# Side-chain replacements in a minibinder against a Maf-like protein

The target was a Maf-like protein from the BOP clade.

Target sequence: MASSVSKNSSPFKIVLGSSSPARREILADMGYEFTVMSPDIDERAIRREKPEELVKALAEAKAEAIKMKLHGDDSARARPQPTILITSDQVMVSKGMIRERPKSQEEAREFIKGYLGDKAFAVNYVLVTNLSNGASKGGWDIPEIYFHHIPEEFIQNVVIF

Starting binder: RKEYPGGFTPEQLAEILDAVINDNVEGEDFSFSRVYDTEGNSELELSYLFIIPKQLGLFSKEQEDAVVDLMLKYFPDLSREEARRLFRLVYG

This is the structural model for those sequences.
């Protein structure tokens, strides 16, 4: 199914609840115009043991926060175009563990070296919400990545910058 | 053959978007999966590796040229344009 909105001016307005350049690139490649709005949530307060549940909970919290921001804007309610909100989150999983922020350059090197010769998962969830009628639908994308050889000198140099 | 290291291809995102636009939202969420072997695909390998240095804040946008030169030194199958895209997807 080809989206008719990717070929012409969109009949709806898109708000992207992420500043991620990767998410912006996907929407731009699809031909959409969109605006960016940052959710102001404490992501550390949202914890789940399963990474699939974590990224979904984070995307939902981001959508709720942005929905509340836009609810206070009466001009958005008067728009003839529906507004579509897109939120998402991603975590890396390796060796059965969610890989959160390393505490140091040394730990970052250890994480990178730990990927070699093994597989990792980029666990993603995206949530799309029509703010005019409340309809929403999401999806997971979980690429399984098999890393191979990365030169030791590269690891040392890229982390030290 | 453009890779989307942030997850989701345009086709996958279009499916979810179309469901919401058409108010066809009953049922379970979509579940996609992809398998990548990074052998011979430096763009894919580097795209997933750079997440960790970004989390530490080790680079700034001003370091783009130096990091791109480092990528090209160790990954000769990359073009400069590809290496700049990878940097900007992570640090832009």
């Amino acid at each position: 199914m080809a989206s008719s909105v990717s070929k012409n001016s969109s009949p709806f307005k898109i708000v992207l609840g992420s500043s991620s350049p990767a998410r912006r690139e996907i929407l731009a490649d699809m031909g959409y115009e969109f605006t960016v709005m940052s959710p102001d949530i404490d992501e550390r307060a949202i914890r789940r043991e399963k990474p699939e549940e974590l990224v979904k909970a984070l995307a939902e919290a981001k959508a709720e926060a942005i929905k509340m921001k836009l609810h206070g804007d009466d001009s958005a309610r008067a728009r003839p175009q529906p507004t579509i909100l897109i939120t998402s989150d991603q975590v890396m999983v390796s060796k059965g563990m969610i890989r959160e922020r390393p505490k140091s350059q040394e730990e970052a090197r250890e994480f990178i070296k730990g990927y070699l010769g093994d597989k990792a998962f980029a666990v993603n969830y995206v949530l799309v919400t029509n703010l005019s009628n409340g309809a929403s639908k999401g999806g997971w994308d979980i690429p399984e990545i098999y890393f191979h050889h990365i030169p030791e000198e590269f690891i040392q140099n890229v982390v030290i910058f | 053959r453009k890779e989307y290291p942030g997850g989701f291809t345009p086709e996958q995102l279009a499916e979810i978007l179309d469901a919401v636009i058409n108010d066809n939202v009953e049922g379970e969420d979509f579940s996609f999966s992809r398998v990548y072997d990074t052998e011979g695909n430096s763009e894919l390998e580097l795209s997933y590796l750079f997440i960790i240095p970004k989390q530490l804040g080790l680079f700034s946008k001003e370091q783009e040229d130096a990091v791109v030169d480092l990528m090209l030194k160790y990954f000769p199958d990359l073009s400069r344009e590809e290496a700049r895209r990878l940097f900007r997807l992570v640090y832009g």

All structures and binding outcomes here were computed rather than measured.

## 1. Arg34Glu

Here is what Arg34Glu did to the binder: it left predicted affinity about unchanged. This strand position lost its salt bridge to target Asp141 and its packing against Pro143, but kept backbone hydrogen bonding with target Glu144. Strand pairing apparently mattered more than charge here. The starting design remained the current lead.

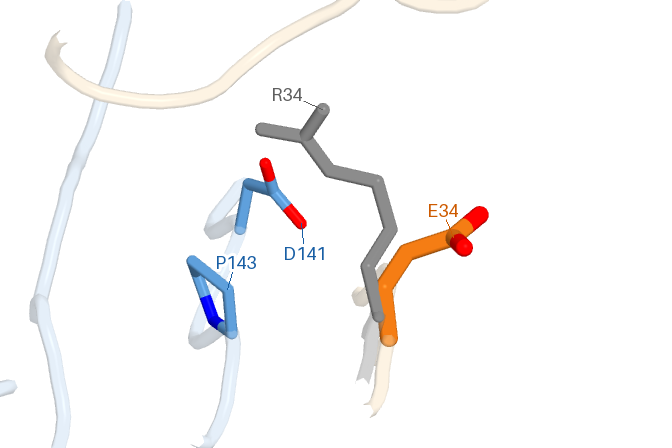
Arg34Glu beside target Asp141 and Pro143, with the old side chain gray, the new one orange and target residues blue. In every panel, a dashed line is a polar contact in that particular model; some don't hold up in repeat predictions, and the text doesn't count them.

## 2. Thr38Glu

Predicted affinity after Thr38Glu stood far below that of the current lead. The binder's loop threonine had hydrogen-bonded to the backbone of target Tyr146 through both its backbone and its hydroxyl. Glutamate may have been too long to do likewise, but the mutant could not be placed reliably on the target, so the cause was uncertain.

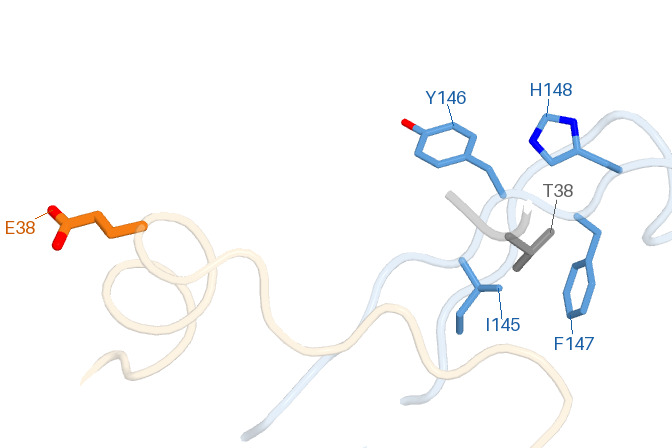
Thr38Glu, overlaid on the earlier design's pose, near target Tyr146, Phe147 and His148.

## 3. Glu3Ile and Leu17Ile

In the Glu3Ile/Leu17Ile mutant, predicted recognition of the target was better. Binder position 3, in a loop, made no lasting contact either way. In the first helix, Ile17 kept leucine's contacts with target Phe12 and Tyr32 and added Ile86 and Val128. Its branching may have suited this hydrophobic patch, although neither replacement was tested alone. Both were carried forward.

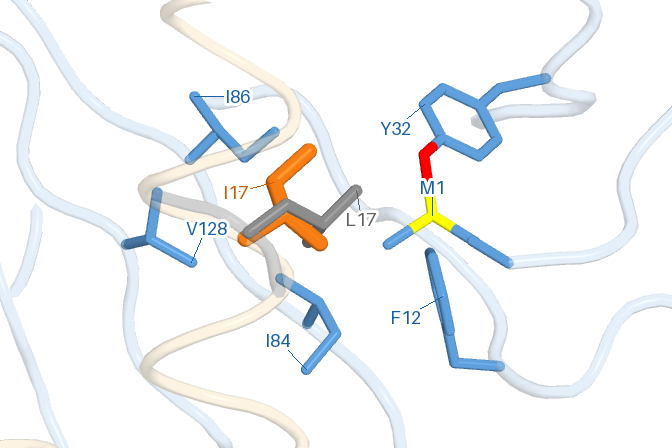
Leu17Ile among target Phe12, Tyr32, Ile86 and Val128.

## 4. Tyr48Phe

With Tyr48Phe in place, modelled binding was weaker than for the current lead. The ring, in the binder's second helix, still lay against target Ile145 and Phe147 but no longer reached Ala122. The hydroxyl perhaps helped fill the site, and tyrosine was retained.

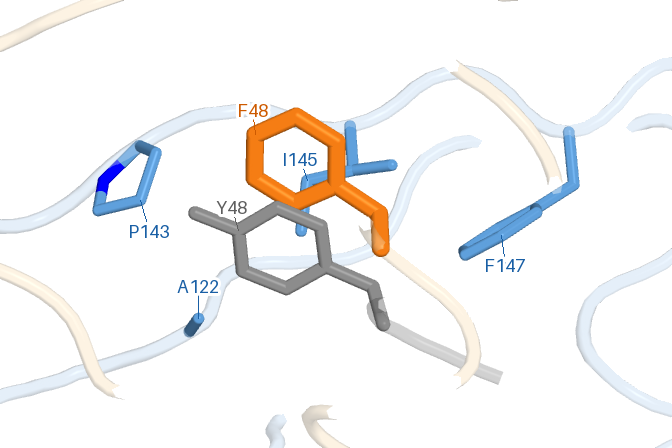
Tyr48Phe with target Ala122, Ile145 and Phe147.

## 5. Lys54Arg

Lys54Arg raised the binder's predicted affinity. This second-helix position exchanged a hydrogen bond to target Ser20 for one to Gln90. Arginine's longer reach and broad guanidinium group may have suited the glutamine amide. The mutant became the current lead.

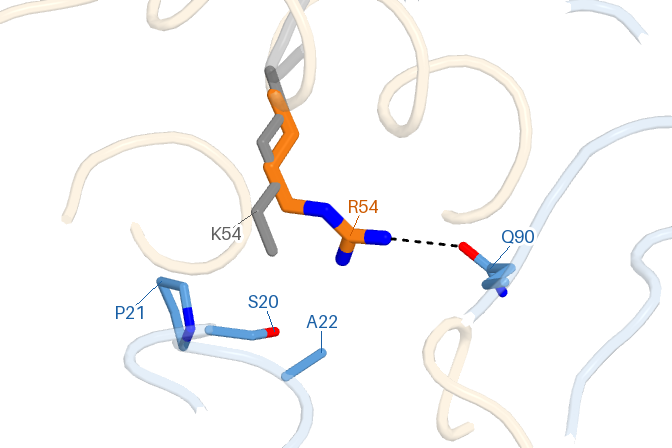
Lys54Arg near target Ser20 and Gln90.

## 6. Phe8Ile and Glu39Pro

After Phe8Ile and Glu39Pro, computed affinity stood far below that of the current lead. Binder Phe8 had spread from its loop across target Asn124 to Val126 and Gly139 to Asp141. Isoleucine touched only Val126 and Asp141 and lost the backbone hydrogen bond to the latter. In another loop, Pro39 scarcely met target His148, which glutamate had rested against. Either the missing ring or the stiffened loop could have been responsible, and both replacements were dropped.

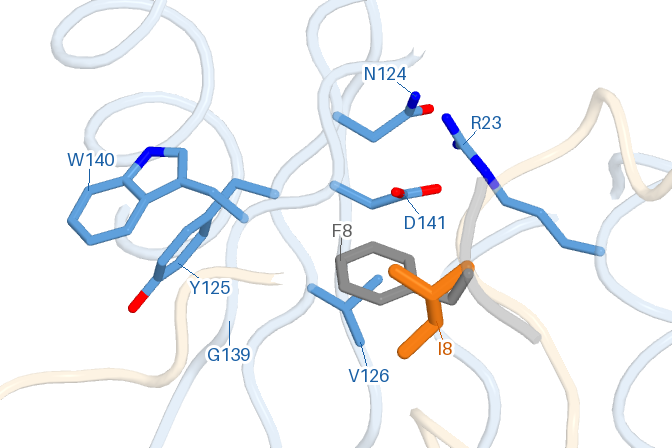
Phe8Ile with target Asn124, Tyr125, Val126, Trp140 and Asp141.

## 7. Leu89Gly

In the Leu89Gly mutant, modelled recognition of the target was much poorer. Leucine in the binder's last helix had leaned on target Ala22, which glycine only grazed. Binder Phe50, Phe59 and Phe75 also lost hydrophobic contacts, suggesting that a cavity or a loosened helix had unsettled the fold. Leucine stayed.

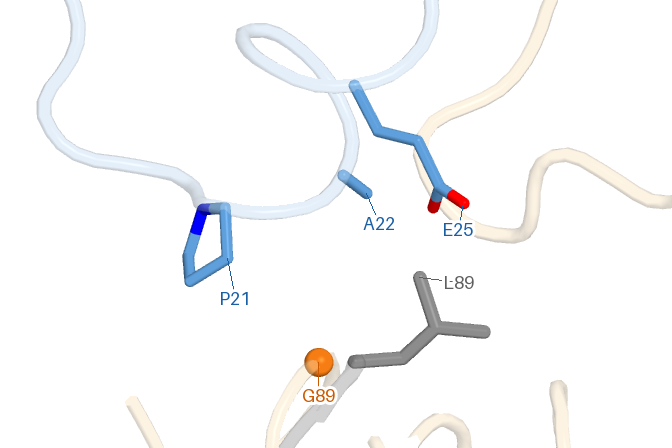
Leu89Gly beside target Pro21, Ala22 and Glu25.

## 8. Gln55Ile

With Gln55Ile in place, binding was predicted to be much weaker than for the current lead. Glutamine in the binder's second helix had lain against target Arg101 and Pro102, whereas isoleucine met Met92. A flexible polar side chain probably suited that target loop better, and glutamine was kept.

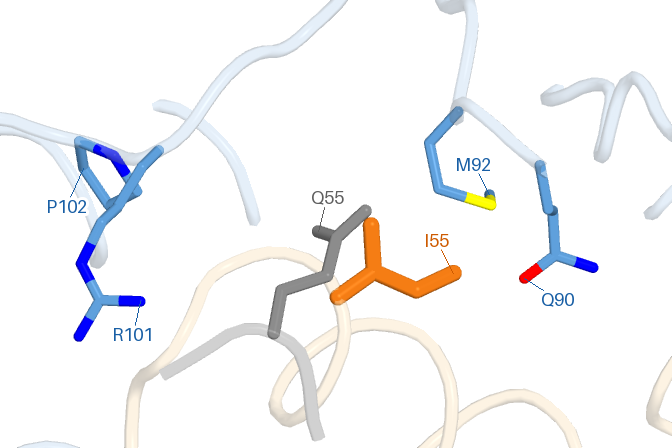
Gln55Ile near target Met92, Arg101 and Pro102.

## 9. Gly7Met and Thr38Tyr

Together, Gly7Met and Thr38Tyr sharply lowered predicted affinity. Binder Met7 packed against target Arg23 and Ile26, but glycine's backbone hydrogen bond to Arg23 vanished, as did backbone bonds from neighboring loop residues. Binder Tyr38 touched target Pro143 and gave up threonine's hydrogen bonds to Tyr146 and His148. New packing seemed a poor trade for these bonds, though the blame could not be divided. Neither replacement was kept.

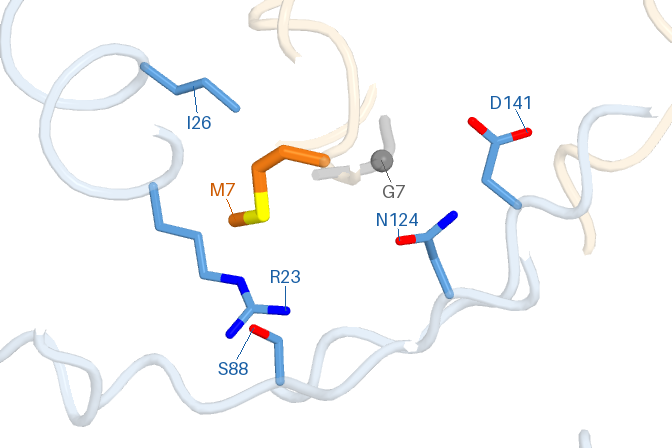
Gly7Met beside target Arg23 and Ile26.

## 10. Phe50Tyr

Expected affinity after Phe50Tyr stood far below that of the current lead. Phenylalanine in the binder's second helix had nestled against target Phe154 and Val158. Tyrosine left both and merely brushed Gln90. Burying a hydroxyl in that nonpolar site was probably costly, so phenylalanine remained.

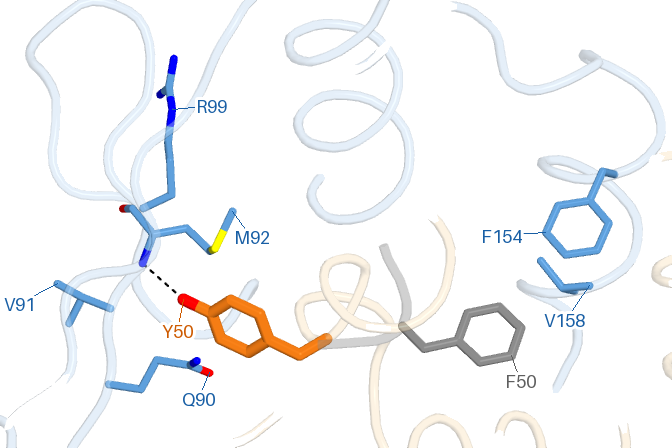
Phe50Tyr with target Gln90, Phe154 and Val158.

## 11. Phe30Leu

In the Phe30Leu mutant, computed recognition was much poorer. The binder's first strand still paired with target Gly138 and Trp140, but leucine lost the ring's contact with target Lys137. Binder Gly27 also lost its backbone bond to that lysine. The ring may have held the lysine in position, and it was retained.

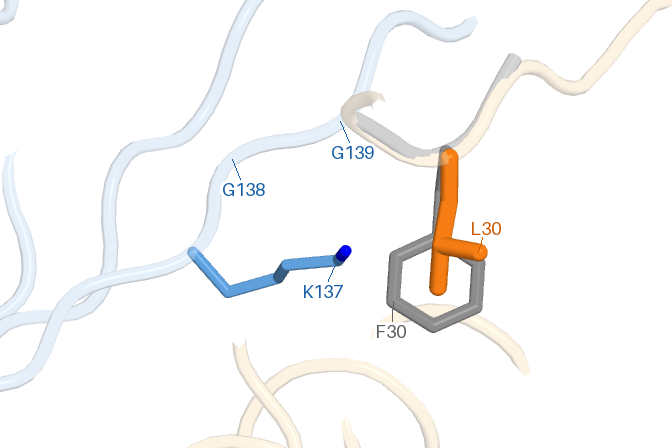
Phe30Leu alongside target Lys137, Gly138 and Gly139.

## 12. Pro53Phe

With Pro53Phe in place, predicted binding was stronger than for the current lead. Proline in the binder's second helix had made no sustained contact, while phenylalanine reached target Ile112, Phe154 and Val158. Binder Phe50 and Leu70 ceded their contacts with Phe154. The new ring probably filled hydrophobic space, and removing proline may also have steadied the helix. This mutant became the current lead.

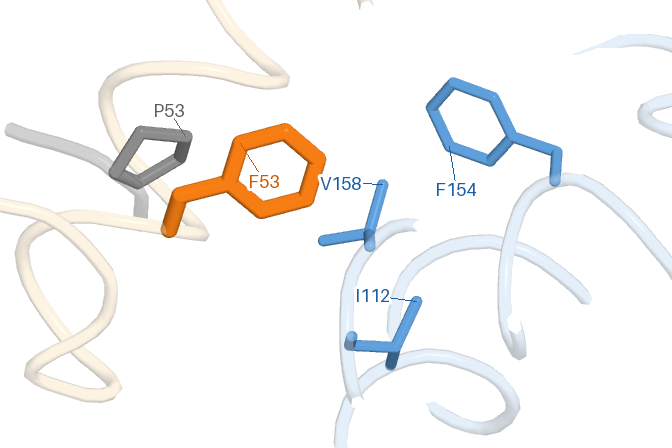
Pro53Phe among target Ile112, Phe154 and Val158.

## 13. Pro10Ala and Leu70Met

Pro10Ala with Leu70Met reduced modelled affinity. In the binder's first helix, Ala10 kept proline's contact with target Met30 but lost Ile26. In the third, Met70 kept leucine's contact with target Phe161 but lost Asn157 and Val158. Thinner packing at either site could have explained the decline, and both replacements were discarded.

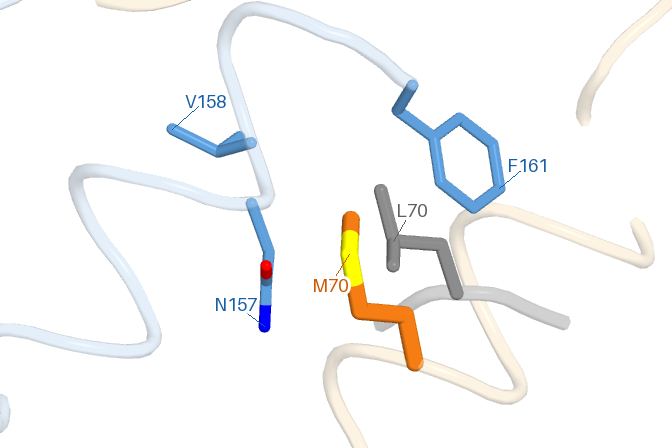
Leu70Met near target Asn157, Val158 and Phe161.

## 14. Ile16Met and Glu39Gln

After Ile16Met and Glu39Gln, predicted affinity stood below that of the current lead. In the binder's first helix, Met16 kept contact with target Val128 but traded Lys137 and Gly138 for Val126. Binder Gln39 met target His148 as glutamate had. The contacts pointed toward position 16, without isolating it, and neither replacement went forward.

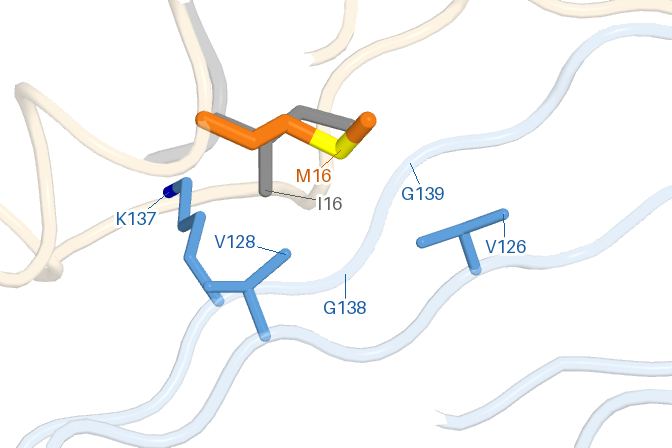
Ile16Met with target Val126, Val128, Lys137 and Gly138.

## 15. Glu39Tyr

In the Glu39Tyr mutant, predicted recognition of the target was essentially intact. Tyrosine preserved the binder loop's contact with target His148 and added His149, to no clear benefit. The position apparently did not require a negative charge. The current lead was unchanged.

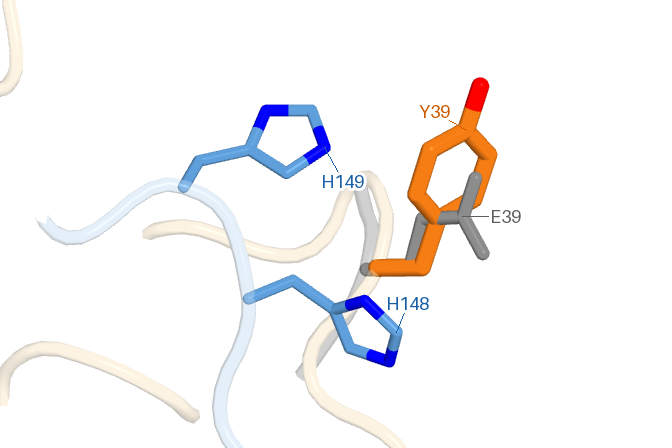
Glu39Tyr beside target His148 and His149.

## The final design and what the target wants

The best design came from mutant 12 and carried Glu3Ile, Leu17Ile, Pro53Phe and Lys54Arg. Its predicted binding was far better than that of the start, with a confidently modelled interface, although the bond from binder Arg54 to target Gln90 was absent from this model.

Final binder: RKIYPGGFTPEQLAEIIDAVINDNVEGEDFSFSRVYDTEGNSELELSYLFIIFRQLGLFSKEQEDAVVDLMLKYFPDLSREEARRLFRLVYG

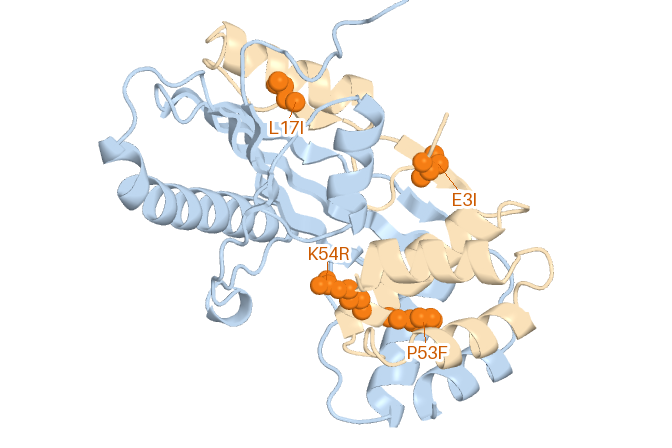
The final complex, with the target pale blue, the binder pale orange and side chains that differ from the start as orange spheres.

The predictions favored a binder that paired its backbone with the target stretch from Gly138 to Tyr146 and covered the surrounding hydrophobic patches. They favored phenylalanine at binder positions 50 and 53, near the target's Phe154 and Val158, and at 30, against target Lys137. Elsewhere on the binder, they preferred Tyr48, Leu89, the small hydrogen-bonding Thr38 and the polar Arg54 and Gln55. Support for binder Gly7, Phe8, Pro10, Ile16, Ile17 and Leu70 was less direct, coming only from paired replacements.

Binder positions 34 and 39 each tolerated a change of charge. The predictions argued against trimming well-packed side chains, adding a hydroxyl at binder position 50, or sacrificing hydrogen bonds to the target backbone for extra bulk.